The binder covered a surface of the endonuclease YncB where several loops ran between short strands and helices, mixing exposed phenylalanines with charged side chains. This thermonuclease-family protein came from Thalassospira, and its partner was a 66-residue helical minibinder. Every structure and outcome came from computer prediction, with no laboratory measurement behind it.

The target sequence was: MPAVPFVRAACLSVAIWATLHAPVHADPDFDELVGKARAVDGDTLEFGFKRVDLWGADALERFQRCIVNGQTTACGADAWQVITNLIAAGPITCKVQGKNRYHRNMAICRNANGQDIGQGLITRGMAVARTDEMPSYGAVENSARQSRAGAWAGQFIDPLLWRRGERLPEHQTEVRRWQRDE

The starting binder was: MDPLDLVTDEDVARFLERLQKKLEAKYREYVESGGDDPDELGEAFGNLFEDEFPVMLFEAEERALR

Co-folded model of the target and the binder:
Amino acid sequence: MPAVPFVRAACLSVAIWATLHAPVHADPDFDELVGKARAVDGDTLEFGFKRVDLWGADALERFQRCIVNGQTTACGADAWQVITNLIAAGPITCKVQGKNRYHRNMAICRNANGQDIGQGLITRGMAVARTDEMPSYGAVENSARQSRAGAWAGQFIDPLLWRRGERLPEHQTEVRRWQRDE
Amino acid sequence: MDPLDLVTDEDVARFLERLQKKLEAKYREYVESGGDDPDELGEAFGNLFEDEFPVMLFEAEERALR
Repeated sequence: MPAVPFVRAACLSVAIWATLHAPVHADPDFDELVGKARAVDGDTLEFGFKRVDLWGADALERFQRCIVNGQTTACGADAWQVITNLIAAGPITCKVQGKNRYHRNMAICRNANGQDIGQGLITRGMAVARTDEMPSYGAVENSARQSRAGAWAGQFIDPLLWRRGERLPEHQTEVRRWQRDE
Repeated sequence: MDPLDLVTDEDVARFLERLQKKLEAKYREYVESGGDDPDELGEAFGNLFEDEFPVMLFEAEERALR
């Protein structure tokens, strides 16, 4: 198992070297990916050995739960199902906008019908907008809130905070609750 | 609260076993496909870690809720 950390470190070193030698006003750094994709979770697509995350849309996390009508739901699984449906018709086109701090490509993606996949998730209440990345998604989220689409029909933790360990009161453990109060 | 506070040695062992199996399978796939780009394999290994690590955290959290 020793190869995994070494290989990731080597990839980071190559990326740093390449960026130091790139011209400032060369062609755009963003690539376009076209092809069949698989949904890994609500906002990650896989093309063979490569992955992209959606730019501007932050979906409910893979194991995230929500409360809707007083009941716990597997809303992260719902987000995965929605993106799986959005990509089912054929090839996906992704235009890379940048990379996150772990060198994962982040992209605006359209399905075979021309639909913006990130917008589709936000419209259905399966993702929140990150308006610092994609300002136009703010209005899409406002509409989803007003129509109580998906998770907006109930209560959920913002996916960013959920990744940091925040949970709804209904989903907190006794150990976590005790430690928080000290 | 850090979710890792709920993780036991047994949880880590199961995580490592799942990950090892998937890494070995992915390596075989790469060789059989005629792979010639080690960075591509390295990214695929990183993706498998990202797939399996949250399973460990989820299992630990589910156990604590019971």

Here we examined binder phenylalanine 58 to histidine, where the original ring rested on target Phe63. Predicted binding was essentially unaffected. The pose shifted and binder Leu65 left target His171, but histidine still lay against Phe63, suggesting that either flat ring could serve. The starting design remained the running best.

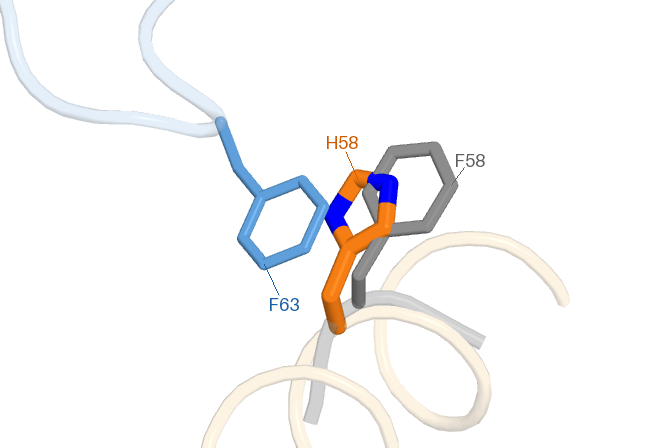
Phenylalanine 58 to histidine beside target Phe63, with the old side chain gray, the new one orange and the target blue. In every panel, a dashed line is a polar contact in that particular model; the text goes by what most predictions agree on, which may be fewer bonds.

Let's talk about binder asparagine 47 to tyrosine. The asparagine leaned on target Arg51 and hydrogen-bonded to target Arg104. The substitution helped predicted binding, and this design became the running best. In a shifted pose, tyrosine lay against both arginines and hydrogen-bonded to target Asp27. A broad ring with a polar tip plausibly suited this mixture of charges, outweighing weakened contacts with target Phe63 and His171.

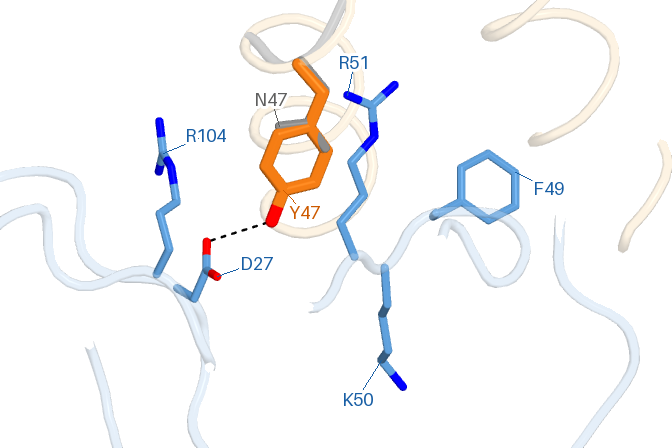
Asparagine 47 to tyrosine among target Asp27, Arg51 and Arg104, with the old binder laid onto the new pose.

Another design combined glutamate 43 to aspartate, tyrosine 47 to aspartate and leucine 65 to arginine. On the target, the glutamate touched Pro28 near Asp27, the tyrosine engaged Asp27, Arg51 and Arg104, and the leucine grazed His171. The prediction placed it below the running best. The pose moved, and binder Asp47 formed salt bridges with both arginines but lost the Asp27 bond. Binder Asp43 made only faint contact, while binder Arg65 approached the target's own Arg65. Losing the ring or crowding positive charges could each have contributed.

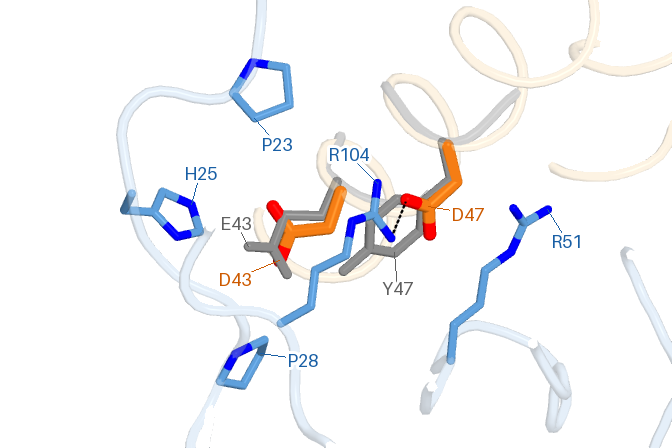
Tyrosine 47 to aspartate and glutamate 43 to aspartate near target Pro28, Arg51 and Arg104, with the old binder laid onto the new pose.

Threonine 8 to glutamate changed a binder loop residue that had no steady partner on the target. This form was predicted to grip about as tightly. The glutamate found no partner either, which probably explained the indifference, and it was not retained.

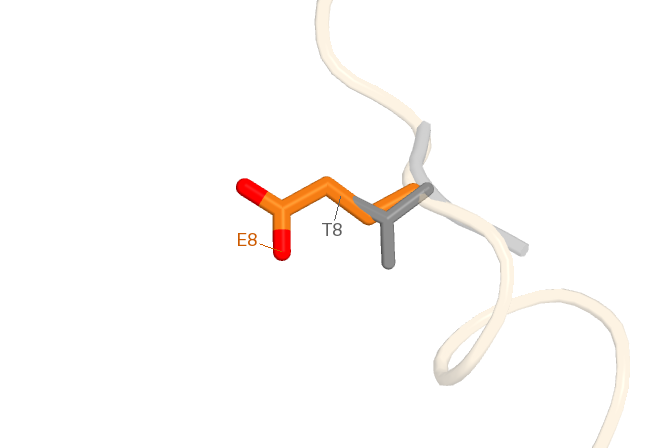
Threonine 8 to glutamate, with the old binder laid onto the new pose and no target residue close enough to draw.

We then examined glutamate 29 to lysine, glutamate 43 to aspartate and glutamate 61 to serine. These binder glutamates had touched target Phe49, Pro28 and, lightly, His171, respectively. Modelled binding was about unchanged, so the running best stood. In a shifted pose, the lysine only brushed target Phe49 and the serine target Arg176. The aspartate hydrogen-bonded to target His25, and binder Lys26 paired with target Glu46. Gains and losses may have cancelled.

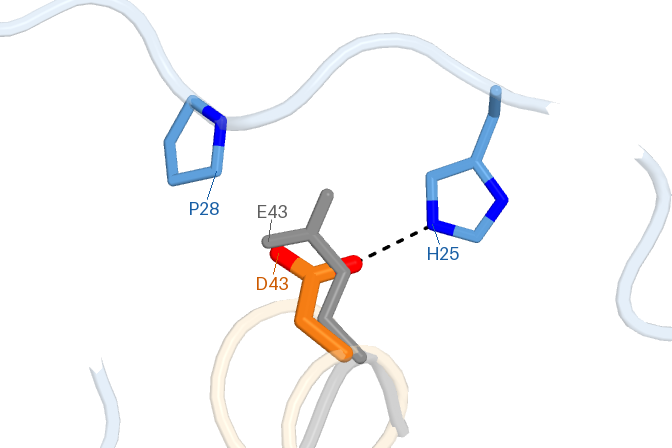
Glutamate 43 to aspartate beside target His25 and Pro28, with the old binder laid onto the new pose.

Let's turn to threonine 8 to glutamate, phenylalanine 53 to arginine and proline 54 to glutamate. Of the old binder residues, only the proline touched the target, glancing off Phe63. The combination helped predicted binding, and all three substitutions entered the running best. Binder Glu54 lay against target Arg62 and Phe63, despite the like charge of target Glu61 nearby, while Glu8 and Arg53 had no steady partners. Binder Tyr47 also reached target Lys50, though a backbone hydrogen bond between binder Asp51 and target Arg62 disappeared. Replacing proline may have steadied the helix and extended its reach, but that substitution was never tested alone.

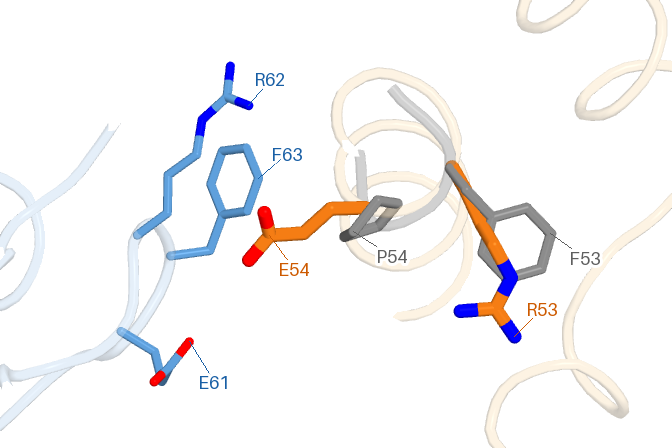
Proline 54 to glutamate and phenylalanine 53 to arginine near target Glu61, Arg62 and Phe63, with the old binder laid onto the new pose.

Next came alanine 44 to tyrosine, valine 55 to phenylalanine and glutamate 61 to tryptophan. On the target, the alanine met Phe49, the valine met Phe63, and the glutamate touched Thr173 and formed salt bridges with Arg167 and Arg176. The calculation ranked this design far below the running best. It yielded no reliable arrangement of the complex, so crowding by the new rings and loss of the salt bridges remained guesses.

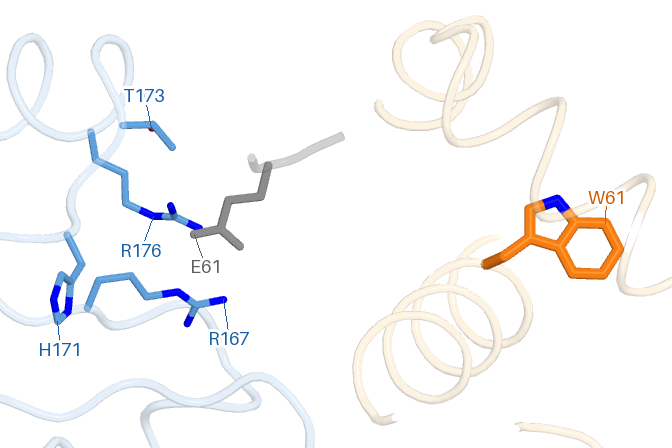
Glutamate 61 to tryptophan near target Arg167, Thr173 and Arg176, with the variant laid onto the earlier pose.

Another form carried tyrosine 47 to phenylalanine, glutamate 54 to proline and leucine 65 to tyrosine. The old residues had engaged target Asp27, Lys50, Arg51 and Arg104; target Arg62 and Phe63; and target Thr173, respectively. Its computed grip was less tight. Phenylalanine kept Lys50 and Arg51 but lost Asp27 and Arg104, and proline kept only Phe63. Binder Tyr65 spread across target His171, Gln172 and Thr173, while binder Lys26 lost its hydrogen bond to the backbone of target Gly48. The missing hydroxyl and the restored proline were both plausible causes.

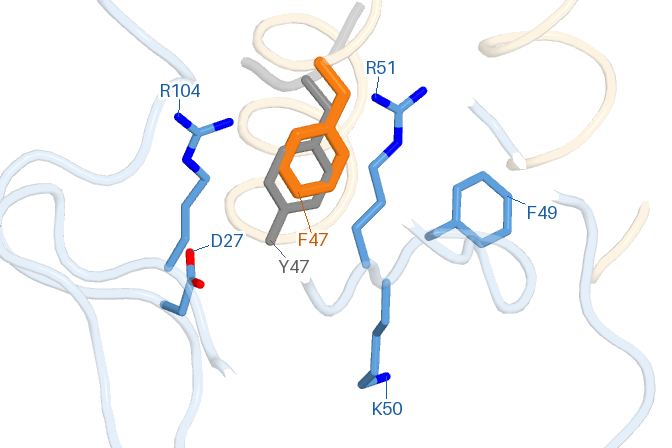
Tyrosine 47 to phenylalanine among target Asp27, Lys50, Arg51 and Arg104.

Here we examined binder glutamate 43 to lysine. The glutamate rested on target Pro23 and Pro28, close to the like charge of Asp27. Predicted binding stayed about the same, leaving the running best in place. Lysine formed a salt bridge with target Asp27 and a hydrogen bond to the backbone of target His25. However, it left Pro28, and binder Tyr47 lost target Lys50, perhaps offsetting the better charge match.

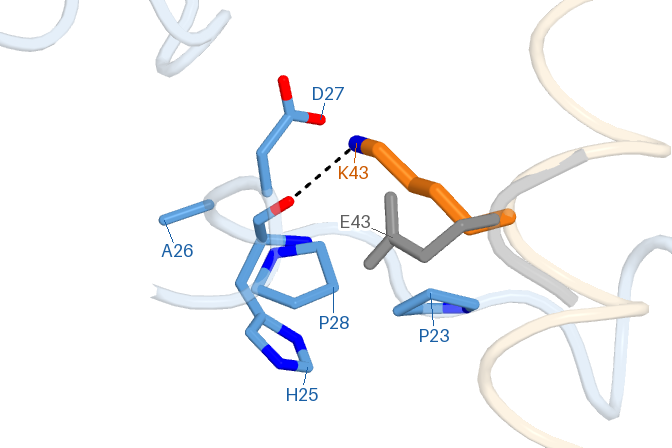
Glutamate 43 to lysine beside target Pro23, His25, Asp27 and Pro28.

Let's consider binder alanine 44 to serine, where the methyl group sat against target Phe49. This hurt predicted binding greatly. The pose shifted, and serine only skimmed the ring. A hydroxyl was probably costly to bury at this close, nonpolar contact.

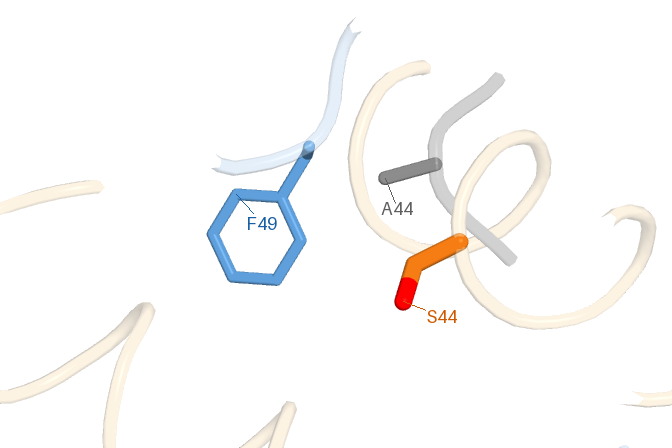
Alanine 44 to serine beside target Phe49.

Phenylalanine 45 to asparagine replaced a binder ring that lay on target Ala18. The prediction put it far below the running best. No dependable pose emerged. The ring may have supplied hydrophobic contact, supported the binder's own fold, or both.

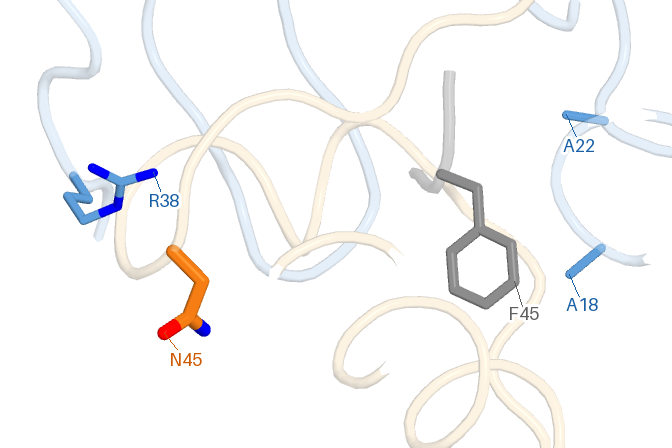
Phenylalanine 45 to asparagine near target Ala18 and Ala22, with the variant laid onto the earlier pose.

Valine 55 to alanine shortened a binder side chain touching target Phe63. This form was expected to grip about as tightly and was not carried forward. Alanine still reached Phe63 in a shifted pose, while target Arg62 gained a salt bridge with binder Glu54 and a backbone hydrogen bond with binder Asp51. That adjustment may have compensated for the smaller side chain.

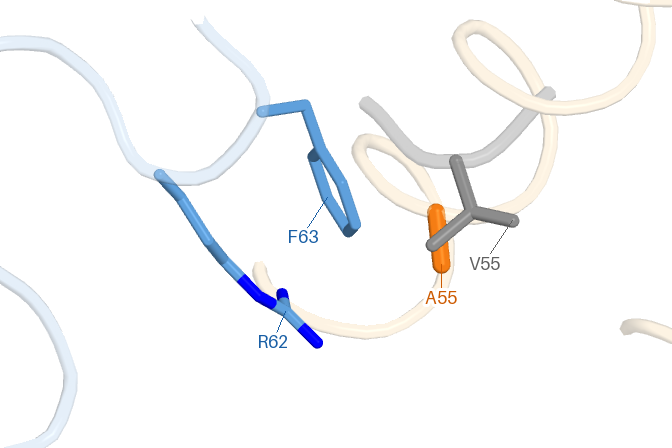
Valine 55 to alanine beside target Arg62 and Phe63.

We also examined lysine 26 to glycine, serine 33 to methionine and tyrosine 47 to glutamate. On the target, the lysine bonded to the Gly48 backbone and leaned on Phe49, the serine grazed Phe49, and the tyrosine engaged Asp27, Lys50, Arg51 and Arg104. Computed binding was greatly diminished. As the pose moved, methionine settled against Phe49, but glycine scarcely reached it. Binder Glu47 paired with both arginines, while binder Glu50 lost its salt bridge to Arg104. Again an acid may have been a poor replacement for tyrosine, although glycine could also have loosened the first helix.

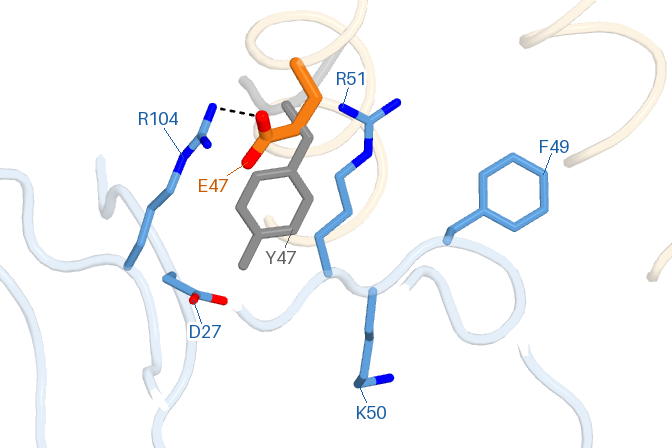
Tyrosine 47 to glutamate among target Asp27, Lys50, Arg51 and Arg104.

Let's talk about glutamine 20 to tyrosine, serine 33 to glutamine and alanine 44 to serine. The binder's glutamine brushed target Leu12, its serine brushed target Phe49, and its alanine pressed on that same ring. The combination hurt predicted binding badly, and the complex could not be placed with confidence. Serine 44 had been very damaging alone, so the other substitutions could not be judged.

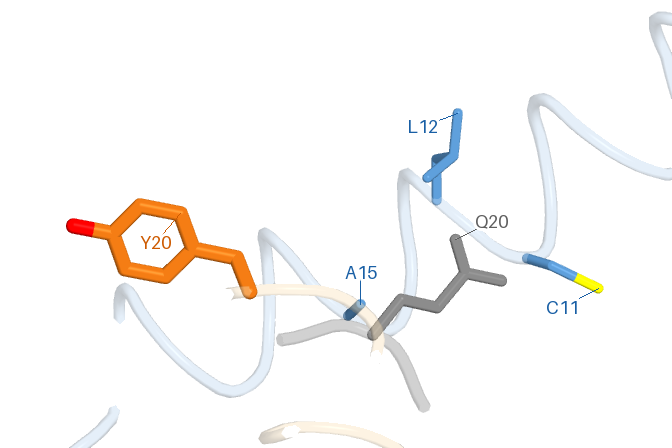
Glutamine 20 to tyrosine near target Leu12 and Ala15, with the variant laid onto the earlier pose.

Aspartate 51 to tyrosine changed the binder residue that formed a salt bridge with target Arg51. The calculation placed it far below the running best. Tyrosine lay against target Arg62 instead, and in the shifted pose the binder lost contacts with target Pro28, Gly48 and Phe49. A new salt bridge between binder Glu54 and target Arg62 did not compensate. The small acid had probably helped hold the helix in position.

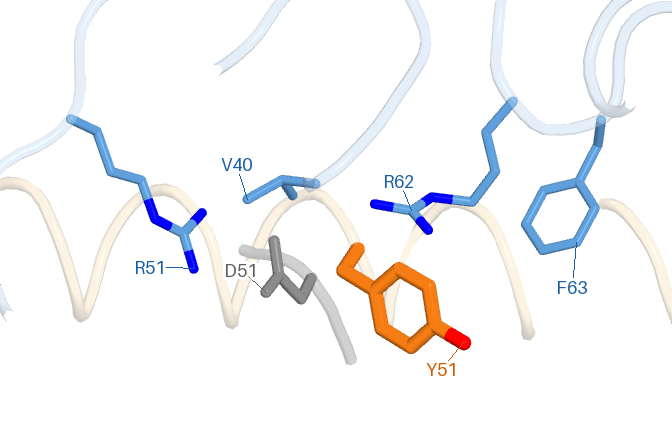
Aspartate 51 to tyrosine among target Val40, Arg51, Arg62 and Phe63.

Another form combined methionine 1 to phenylalanine, alanine 44 to arginine and aspartate 51 to histidine. The old binder residues had met target Val175, Phe49 and Arg51, respectively. Its predicted grip was far weaker, with no trustworthy pose to inspect. Positions 44 and 51 had each been sensitive alone, making them likely contributors without settling the blame.

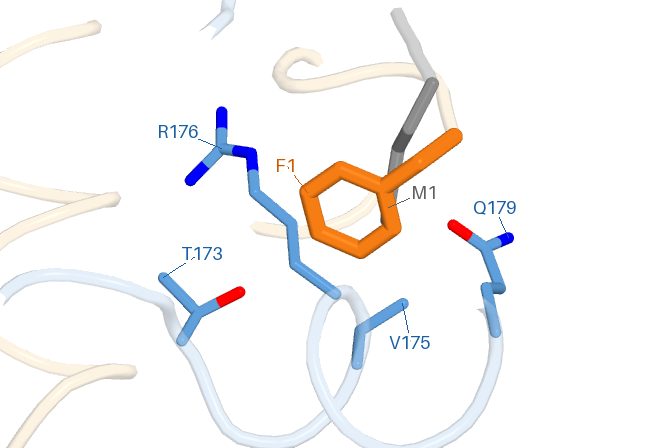
Methionine 1 to phenylalanine near target Val175 and Arg176, with the variant laid onto the earlier pose.

The best design overall carried asparagine 47 to tyrosine, threonine 8 to glutamate, phenylalanine 53 to arginine and proline 54 to glutamate. It was predicted to bind far better than the start, with a confidently modelled interface.

Its sequence was: MDPLDLVEDEDVARFLERLQKKLEAKYREYVESGGDDPDELGEAFGYLFEDEREVMLFEAEERALR

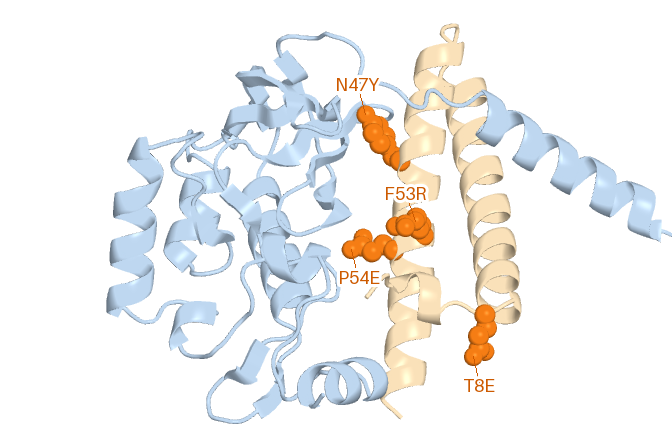
The whole final complex, with the target pale blue, the binder pale orange and side chains differing from the start as orange spheres.

The predictions favored an interface carried mainly by the binder's second helix. They favored tyrosine at 47 to span target Asp27, Lys50, Arg51 and Arg104, and a small acid at 51 facing target Arg51. They also favored nonpolar side chains at 44 and 45: alanine against target Phe49 and phenylalanine against target Ala18. Glutamate at 54 looked preferable to proline, though only in combinations. The best design also kept Lys26 bonded to the target's Gly48 backbone and glutamates at 50, 61 and 62 paired with target arginines, but their individual worth went untested.

There was latitude at binder positions 8, 43, 55 and 58. What the predictions counselled against was polarity at 44 or 45, a bulky ring at 51 and, less certainly, bulk at 44 or an acid at 47. Even on this arginine-rich surface, extra salt bridges did not by themselves promise better predicted binding.